The site on this target, a cupin domain-containing protein from Polynucleobacter, posed a mixed chemical problem. A short strand and its neighbouring loops presented backbone groups, threonines and a few hydrophobic side chains, with basic residues in one region and an acidic loop in another. A binder had to replace the water around these polar groups with suitable partners of its own.

Target sequence: MMTLMLNRLTILLTAGLFLHGNGWASEETAKNPKAILVKPIPMESAKTIIGQDFRYPSGTPQIQAFEIEIPPGQRTTLHRHAIPLFAYIASGDLELDYGSRGKKIVRSGTSFVEAINWCHFGKPMGNQSVRIIAVYLGQKNPDLAISEDCTKPD

The starting design, a 91-residue minibinder: MTPEELDRLSPEQLIGYIFQRAVEQGVDAAFLATPDGREFFYRYLRTLIDPDAPGPLLVPDDDDHEEEIAEFLKPFLPAIRRKRAALRRAR

All structures and outcomes described here are unverified predictions from a structural model, not measurements.

The binder laid a short strand and its flanking loops along target Gly73 to Thr77, while its fourth and fifth helices reached the loop around target Asp143 and Glu148. Each trial mutated the best design so far, called the parent sequence, and mutations were carried forward only if they improved on it.

## Trial 1: Leu58Gln

With Leu58Gln in place, the binder was predicted to fall far short of the parent sequence. Leu58, on the binder's strand, had rested against target Ile70 and Thr76, and the variant had no reliable binding mode. Glutamine is similar in size, but its polar amide was probably a poor partner for these nonpolar surfaces.

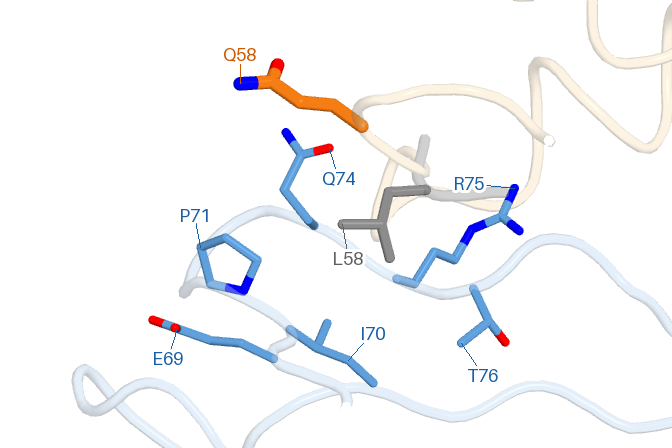
Leu58Gln overlaid on the parent pose near target Ile70 and Thr76, with the old side chain gray, the new one orange and target residues blue. These views use one predicted model apiece and draw its polar contacts as dashes; the text follows the consensus of the predictions, so the two can differ.

## Trial 2: Leu48Phe+Pro56Arg

Following Leu48Phe+Pro56Arg, the target was expected to be bound far more weakly. Leu48, in the fourth helix, had lain against target Ser147 and Glu148, and loop residue Pro56 against target Thr76 and His79. The model could not place the variant with confidence. Either the rigid aromatic ring or the long, charged arginine could have been responsible.

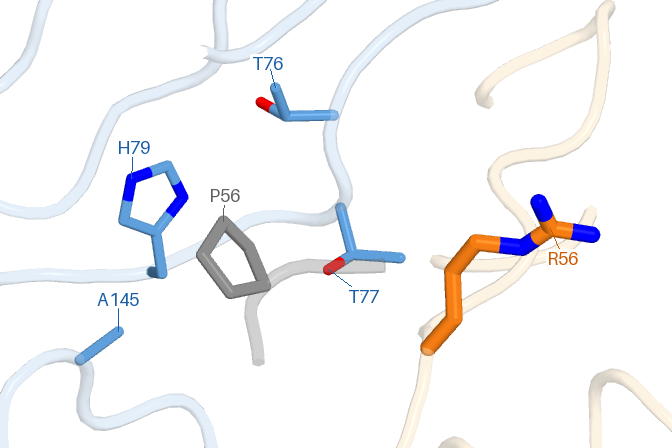
Pro56Arg overlaid on the parent pose near target Thr76, Thr77 and His79.

## Trial 3: Arg84Asn

In the Arg84Asn variant, predicted recognition of the target was poorer than in the parent sequence. Arg84 had reached from the fifth helix to form a salt bridge with target Asp143. Asparagine, shorter and neutral, made no lasting contact, and binder Asp61 also slipped off target Gln74. The lost charge pair was the likeliest cause.

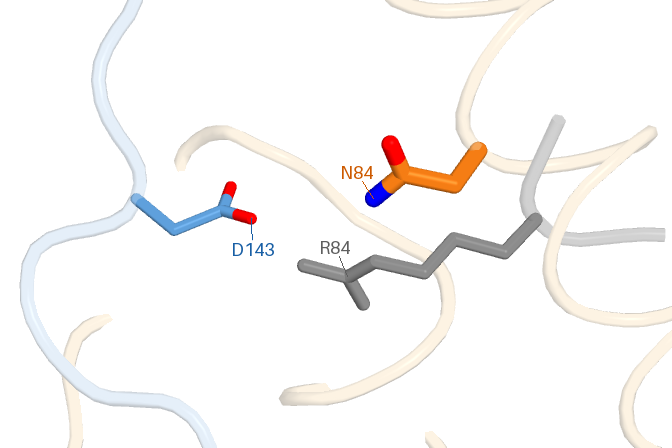
Arg84Asn beside target Asp143.

## Trial 4: Asp61Trp+Leu77Gly

Next came Asp61Trp+Leu77Gly, which sharply lowered the computed affinity. Asp61, in the loop after the binder's strand, had formed salt bridges with target Arg75 and Lys123 and a backbone hydrogen bond with Gly73. Binder Leu77 had only grazed target Glu148. No convincing complex emerged. Tryptophan removed a complementary charge, while glycine may have destabilized the fifth helix.

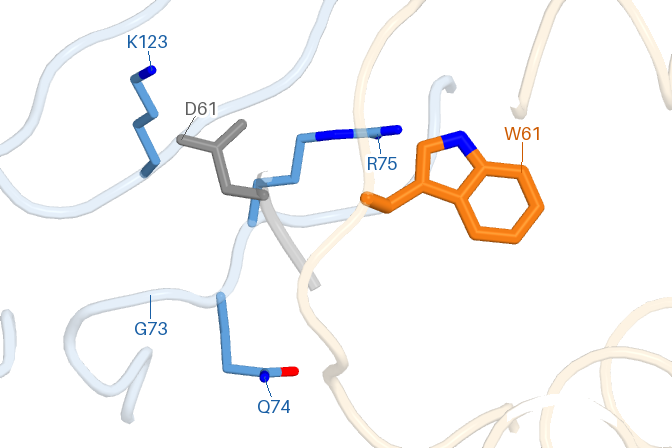
Asp61Trp overlaid on the parent pose near target Gly73, Arg75 and Lys123.

## Trial 5: Leu57Tyr+Glu67Lys

According to the prediction, Leu57Tyr+Glu67Lys made the binder worse at holding the target. At loop position 57, tyrosine kept the backbone hydrogen bonds to target Thr77 and added packing against it. In the fifth helix, Lys67 only brushed target Thr151, where the glutamate had packed. Binder Asp63 gained a salt bridge with target Arg75, but binder Phe40 and Asp61 lost packing contacts. Neither mutation could be blamed alone.

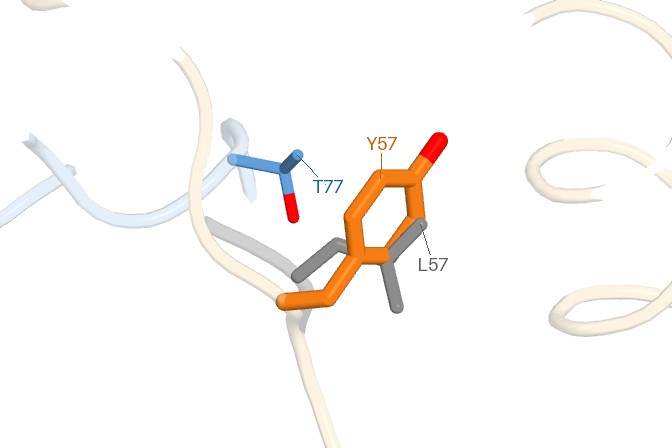
Leu57Tyr beside target Thr77.

## Trial 6: Leu57Gly+Asp61His

The binder with Leu57Gly+Asp61His was modelled as far weaker than the parent sequence, and its position on the target was uncertain. Glycine can make the same backbone hydrogen bonds to target Thr77, but may have left the loop too flexible. Histidine, meanwhile, removed the negative charge that had faced target Arg75 and Lys123.

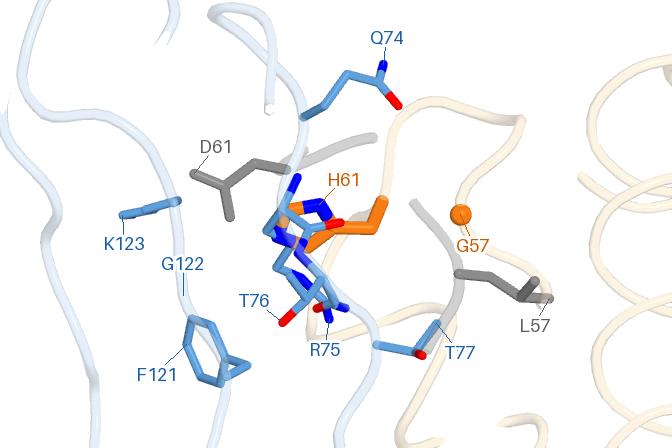
Leu57Gly+Asp61His overlaid on the parent pose near target Arg75, Thr77 and Lys123.

## Trial 7: Pro60Gln+Glu66Tyr

With Pro60Gln+Glu66Tyr in place, predicted binding fell steeply. Pro60, on the strand, had only skimmed target Gly73 to Arg75, whereas Glu66, in the fifth helix, had paired with target Arg75 and hydrogen-bonded to the backbone of Leu78. The variant found no dependable placement. Tyrosine could not replace that carboxylate, although losing the proline's rigidity may also have mattered.

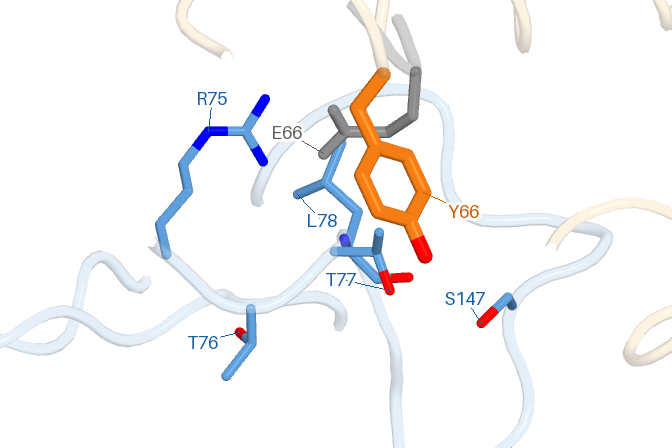
Glu66Tyr overlaid on the parent pose near target Arg75, Thr77 and Leu78.

## Trial 8: Tyr44Val+Asp64Ser

Following Tyr44Val+Asp64Ser, the target was expected to be held far less well, with no well-defined complex. Tyr44, in the fourth helix, had been in marginal contact with target Thr77 and Ser147, as had Asp64, in the fifth, with target Arg75. Such light contacts did not explain so large a loss, and an effect on the binder's own fold was possible.

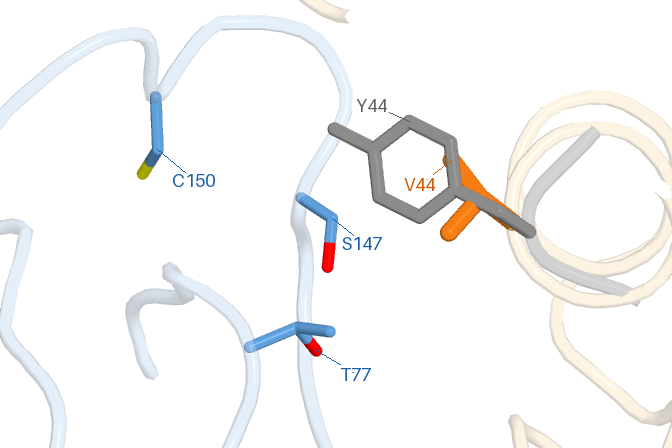
Tyr44Val overlaid on the parent pose near target Thr77, Ser147 and Cys150.

## Trial 9: Pro56Ser

In the Pro56Ser variant, modelled recognition of the target declined. Serine gave up the proline's packing against target Thr76 and His79, and neighbouring Leu57 lost a hydrogen bond to target Thr77. Binder Arg84 switched from target Asp143 to Glu148, and binder Pro54 met target Phe66. A small polar side chain apparently offered too little surface to seat this loop.

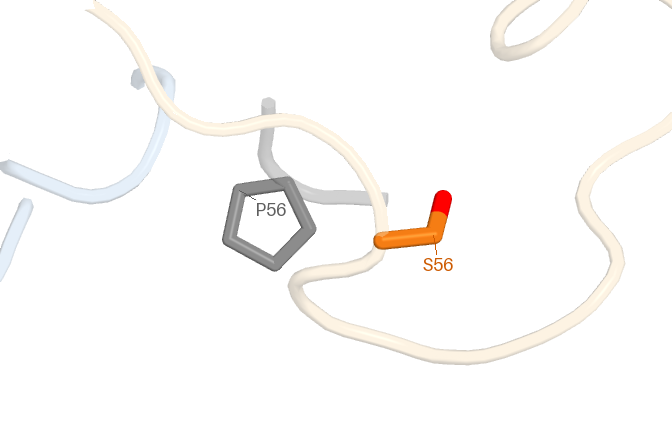
Pro56Ser with the parent binder overlaid on the new pose, and no target residue close enough to draw.

## Trial 10: Val27Pro+Ile80Val

The pair Val27Pro+Ile80Val raised the predicted affinity, and this variant became the parent sequence. Neither loop position 27 nor position 80 in the fifth helix had a stable target contact, before or after. Elsewhere, binder Pro54 gained packing against target Phe66, Pro56 against target Thr77, and Asp63 formed a salt bridge with target Arg75, while binder Phe40 and Asp61 lost some packing. The benefit was presumably indirect and could not be assigned to either mutation.

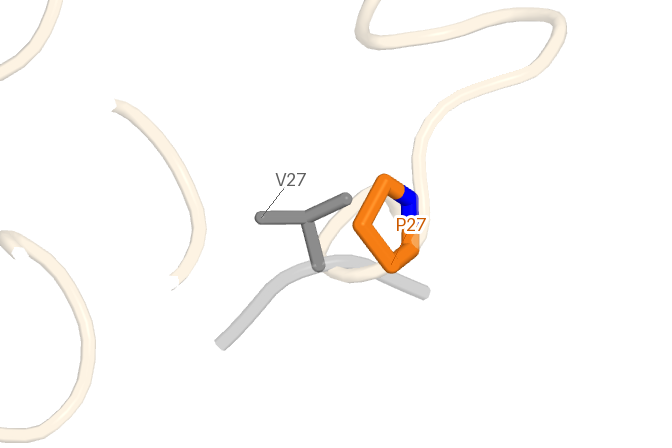
Val27Pro, with no target residue close enough to draw.

## Trial 11: Pro60Leu+Asp63Ile

According to the prediction, Pro60Leu+Asp63Ile left the binder far worse at holding the target, and no credible binding mode remained. Isoleucine removed the salt bridge between loop residue Asp63 and target Arg75, putting a hydrophobic group beside a charge. As in trial 7, Pro60 was lost along with an acidic residue, so its own importance stayed unresolved.

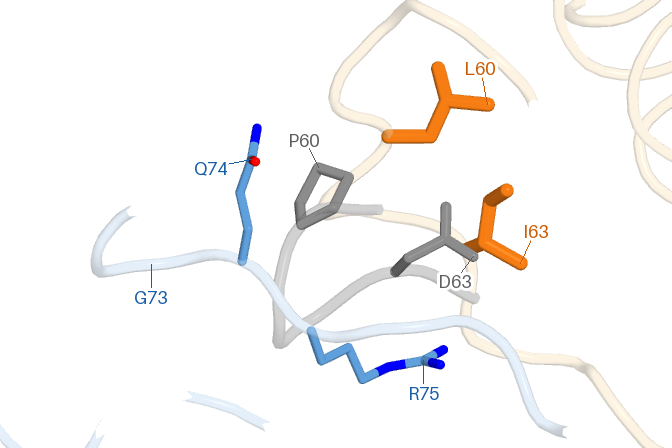
Pro60Leu+Asp63Ile overlaid on the parent pose near target Gly73, Gln74 and Arg75.

## Trial 12: Leu48Tyr+Pro56His

The binder with Leu48Tyr+Pro56His roughly matched the parent sequence in predicted binding and was not kept. Tyr48 preserved the packing against target Ser147 and Glu148 and added a hydrogen bond to the Ser147 backbone. His56 still lay against target Thr76 and His79, but not Thr77. Binder Gly55 gained a hydrogen bond to target Ser147, and Pro54 left target Phe66, so gains and losses may have cancelled. An aromatic ring could evidently fit at position 48, which cast some suspicion on the arginine in trial 2.

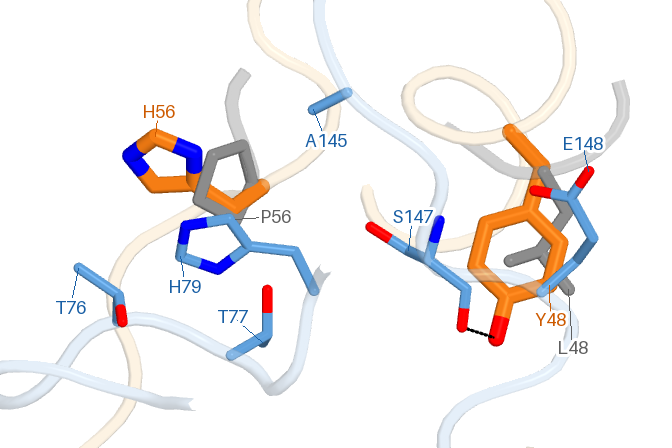
Leu48Tyr+Pro56His near target Thr76, His79, Ser147 and Glu148.

## Trial 13: Leu58Tyr

With Leu58Tyr in place, the binder was predicted to perform far below the parent sequence. The leucine's fit against target Ile70 and Thr76 gave way to an uncertain placement of the whole binder. Taken with the glutamine result, this suggested a snug nonpolar site, unsuited to a polar amide or a bulky phenol.

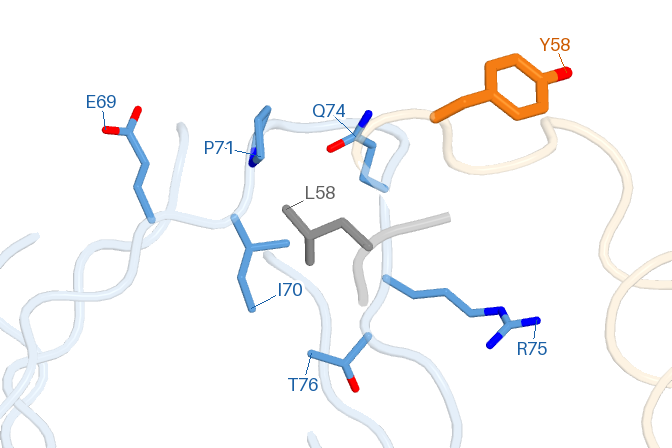
Leu58Tyr overlaid on the parent pose near target Ile70, Pro71 and Thr76.

## Trial 14: Tyr44Phe

Following Tyr44Phe, much weaker binding was expected. In the current parent sequence, Tyr44 packed against target Thr77. Phenylalanine made no persistent contact, the binder shifted, and its Pro56 also lost touch with Thr77. Only a hydroxyl had been removed, so that group probably helped organize the interface, although no hydrogen bond from it to the target was seen.

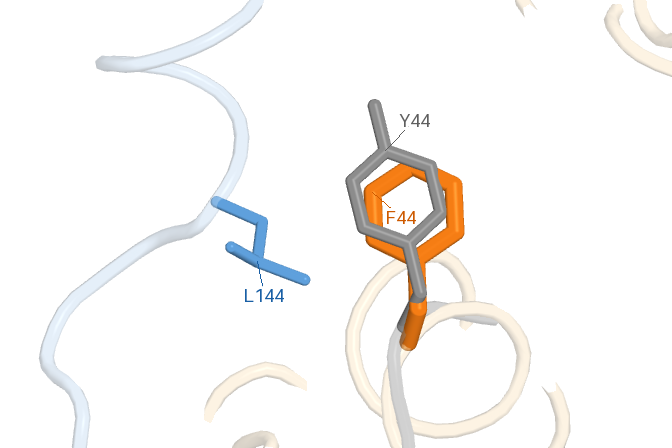
Tyr44Phe near target Leu144, with the parent binder overlaid on the new pose.

## Trial 15: Leu57Trp

In the Leu57Trp variant, computed recognition was poorer than in the parent sequence. Like tyrosine before it, tryptophan retained the backbone hydrogen bonds and added packing against target Thr77. However, binder Tyr44, Pro54 and Pro56 lost contact with target Thr77, Phe66 and Thr76, respectively. The large ring seemed to win its contact at its neighbours' expense.

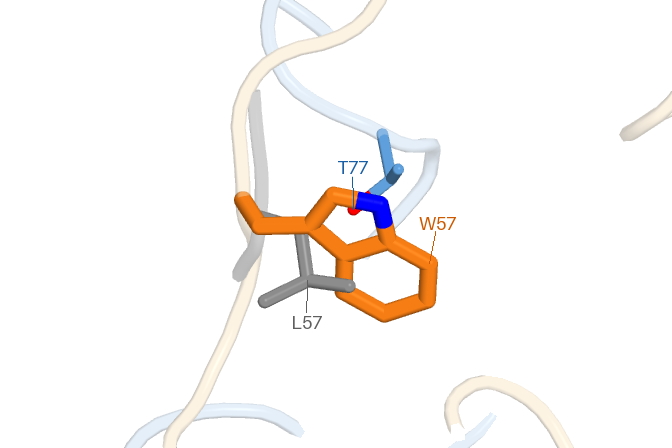
Leu57Trp beside target Thr77.

## Trial 16: Leu57Asn

Leu57Asn greatly lowered the predicted affinity, and the model no longer settled on a complex. Leu57 had engaged target Thr77 through its backbone, which asparagine could in principle do too. The hydrophobic side chain therefore probably helped hold that backbone in position. This would fit the aromatic replacements preserving the bonds while the glycine and asparagine variants lost a defined binding mode.

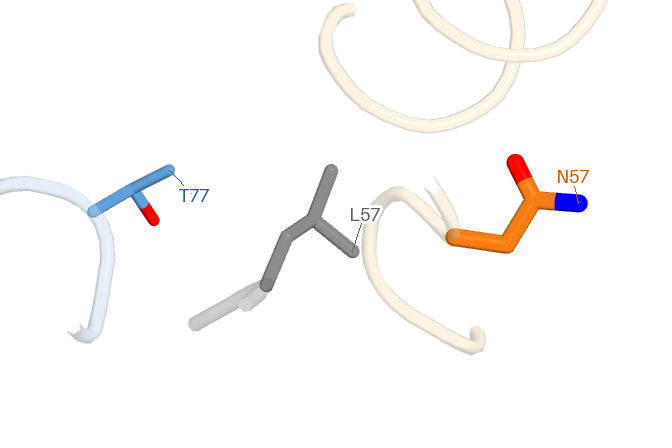
Leu57Asn overlaid on the parent pose beside target Thr77.

## Trial 17: Pro27Val+Pro56Met

According to the prediction, Pro27Val+Pro56Met made the binder neither appreciably better nor worse, and the parent sequence stayed. Position 27 remained out of contact. Met56 packed against target Thr76 and His79, as histidine had, while its contact with Thr77 and that of binder Pro54 with target Phe66 were lost. Neither proline appeared essential, though the two mutations might have offset each other.

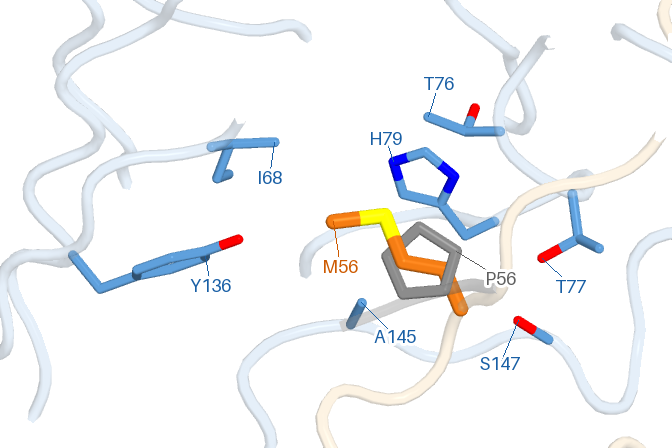
Pro56Met near target Thr76, Thr77 and His79.

## Trial 18: Ala70Arg

The binder with Ala70Arg was predicted to outbind the parent sequence, and the mutation was kept. From the fifth helix, alanine had scarcely reached target Cys150 and Thr151. Arginine packed against target Leu78 and Thr151, while binder Leu77 lost its contact with target Glu148. No new salt bridge appeared, so the gain probably came from the longer side chain covering more surface.

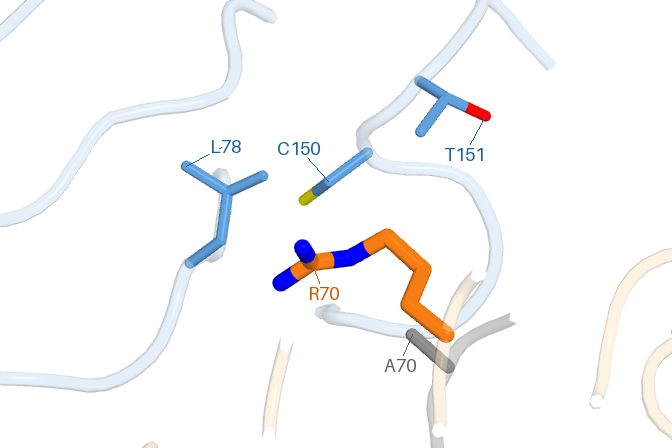
Ala70Arg near target Leu78, Cys150 and Thr151.

## What the predictions favor

The best design overall carried Val27Pro+Ile80Val+Ala70Arg and was predicted to bind better than the starting design, with a confidently modelled interface.

Final sequence: MTPEELDRLSPEQLIGYIFQRAVEQGPDAAFLATPDGREFFYRYLRTLIDPDAPGPLLVPDDDDHEEEIREFLKPFLPAVRRKRAALRRAR

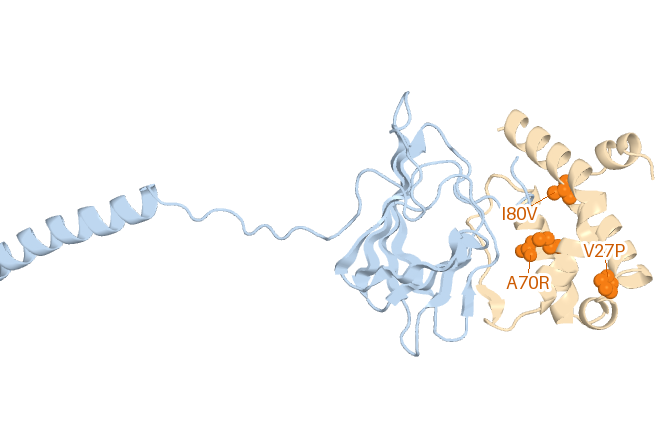
The final complex, with the target pale blue, the binder pale orange and the side chains that differ from the start as orange spheres.

The predictions favored a binder whose backbone at positions 57, 59 and 61 paired with target Thr77, Arg75 and Gly73. Leucine was preferred at 57, apparently as support, and at 58, against target Ile70 and Thr76. Tyr44 needed its hydroxyl. Position 56 suited proline, with histidine or methionine tolerated in paired mutations, and position 48 accepted leucine or, alongside His56, tyrosine.

Around this centre, the favored charges complemented the target's. Binder Asp61, Asp63 and Glu66 faced target Lys123 and Arg75, though each was tested only with a second mutation. Binder Arg84, joined by Arg88 and Arg91, met target Asp143, and a long side chain at binder position 70 reached target Leu78 and Thr151. The changes to avoid were polar or bulky aromatic residues at 57 and 58, serine at 56, replacement of Tyr44, and removal of the charges facing the target's basic patch and acidic loop.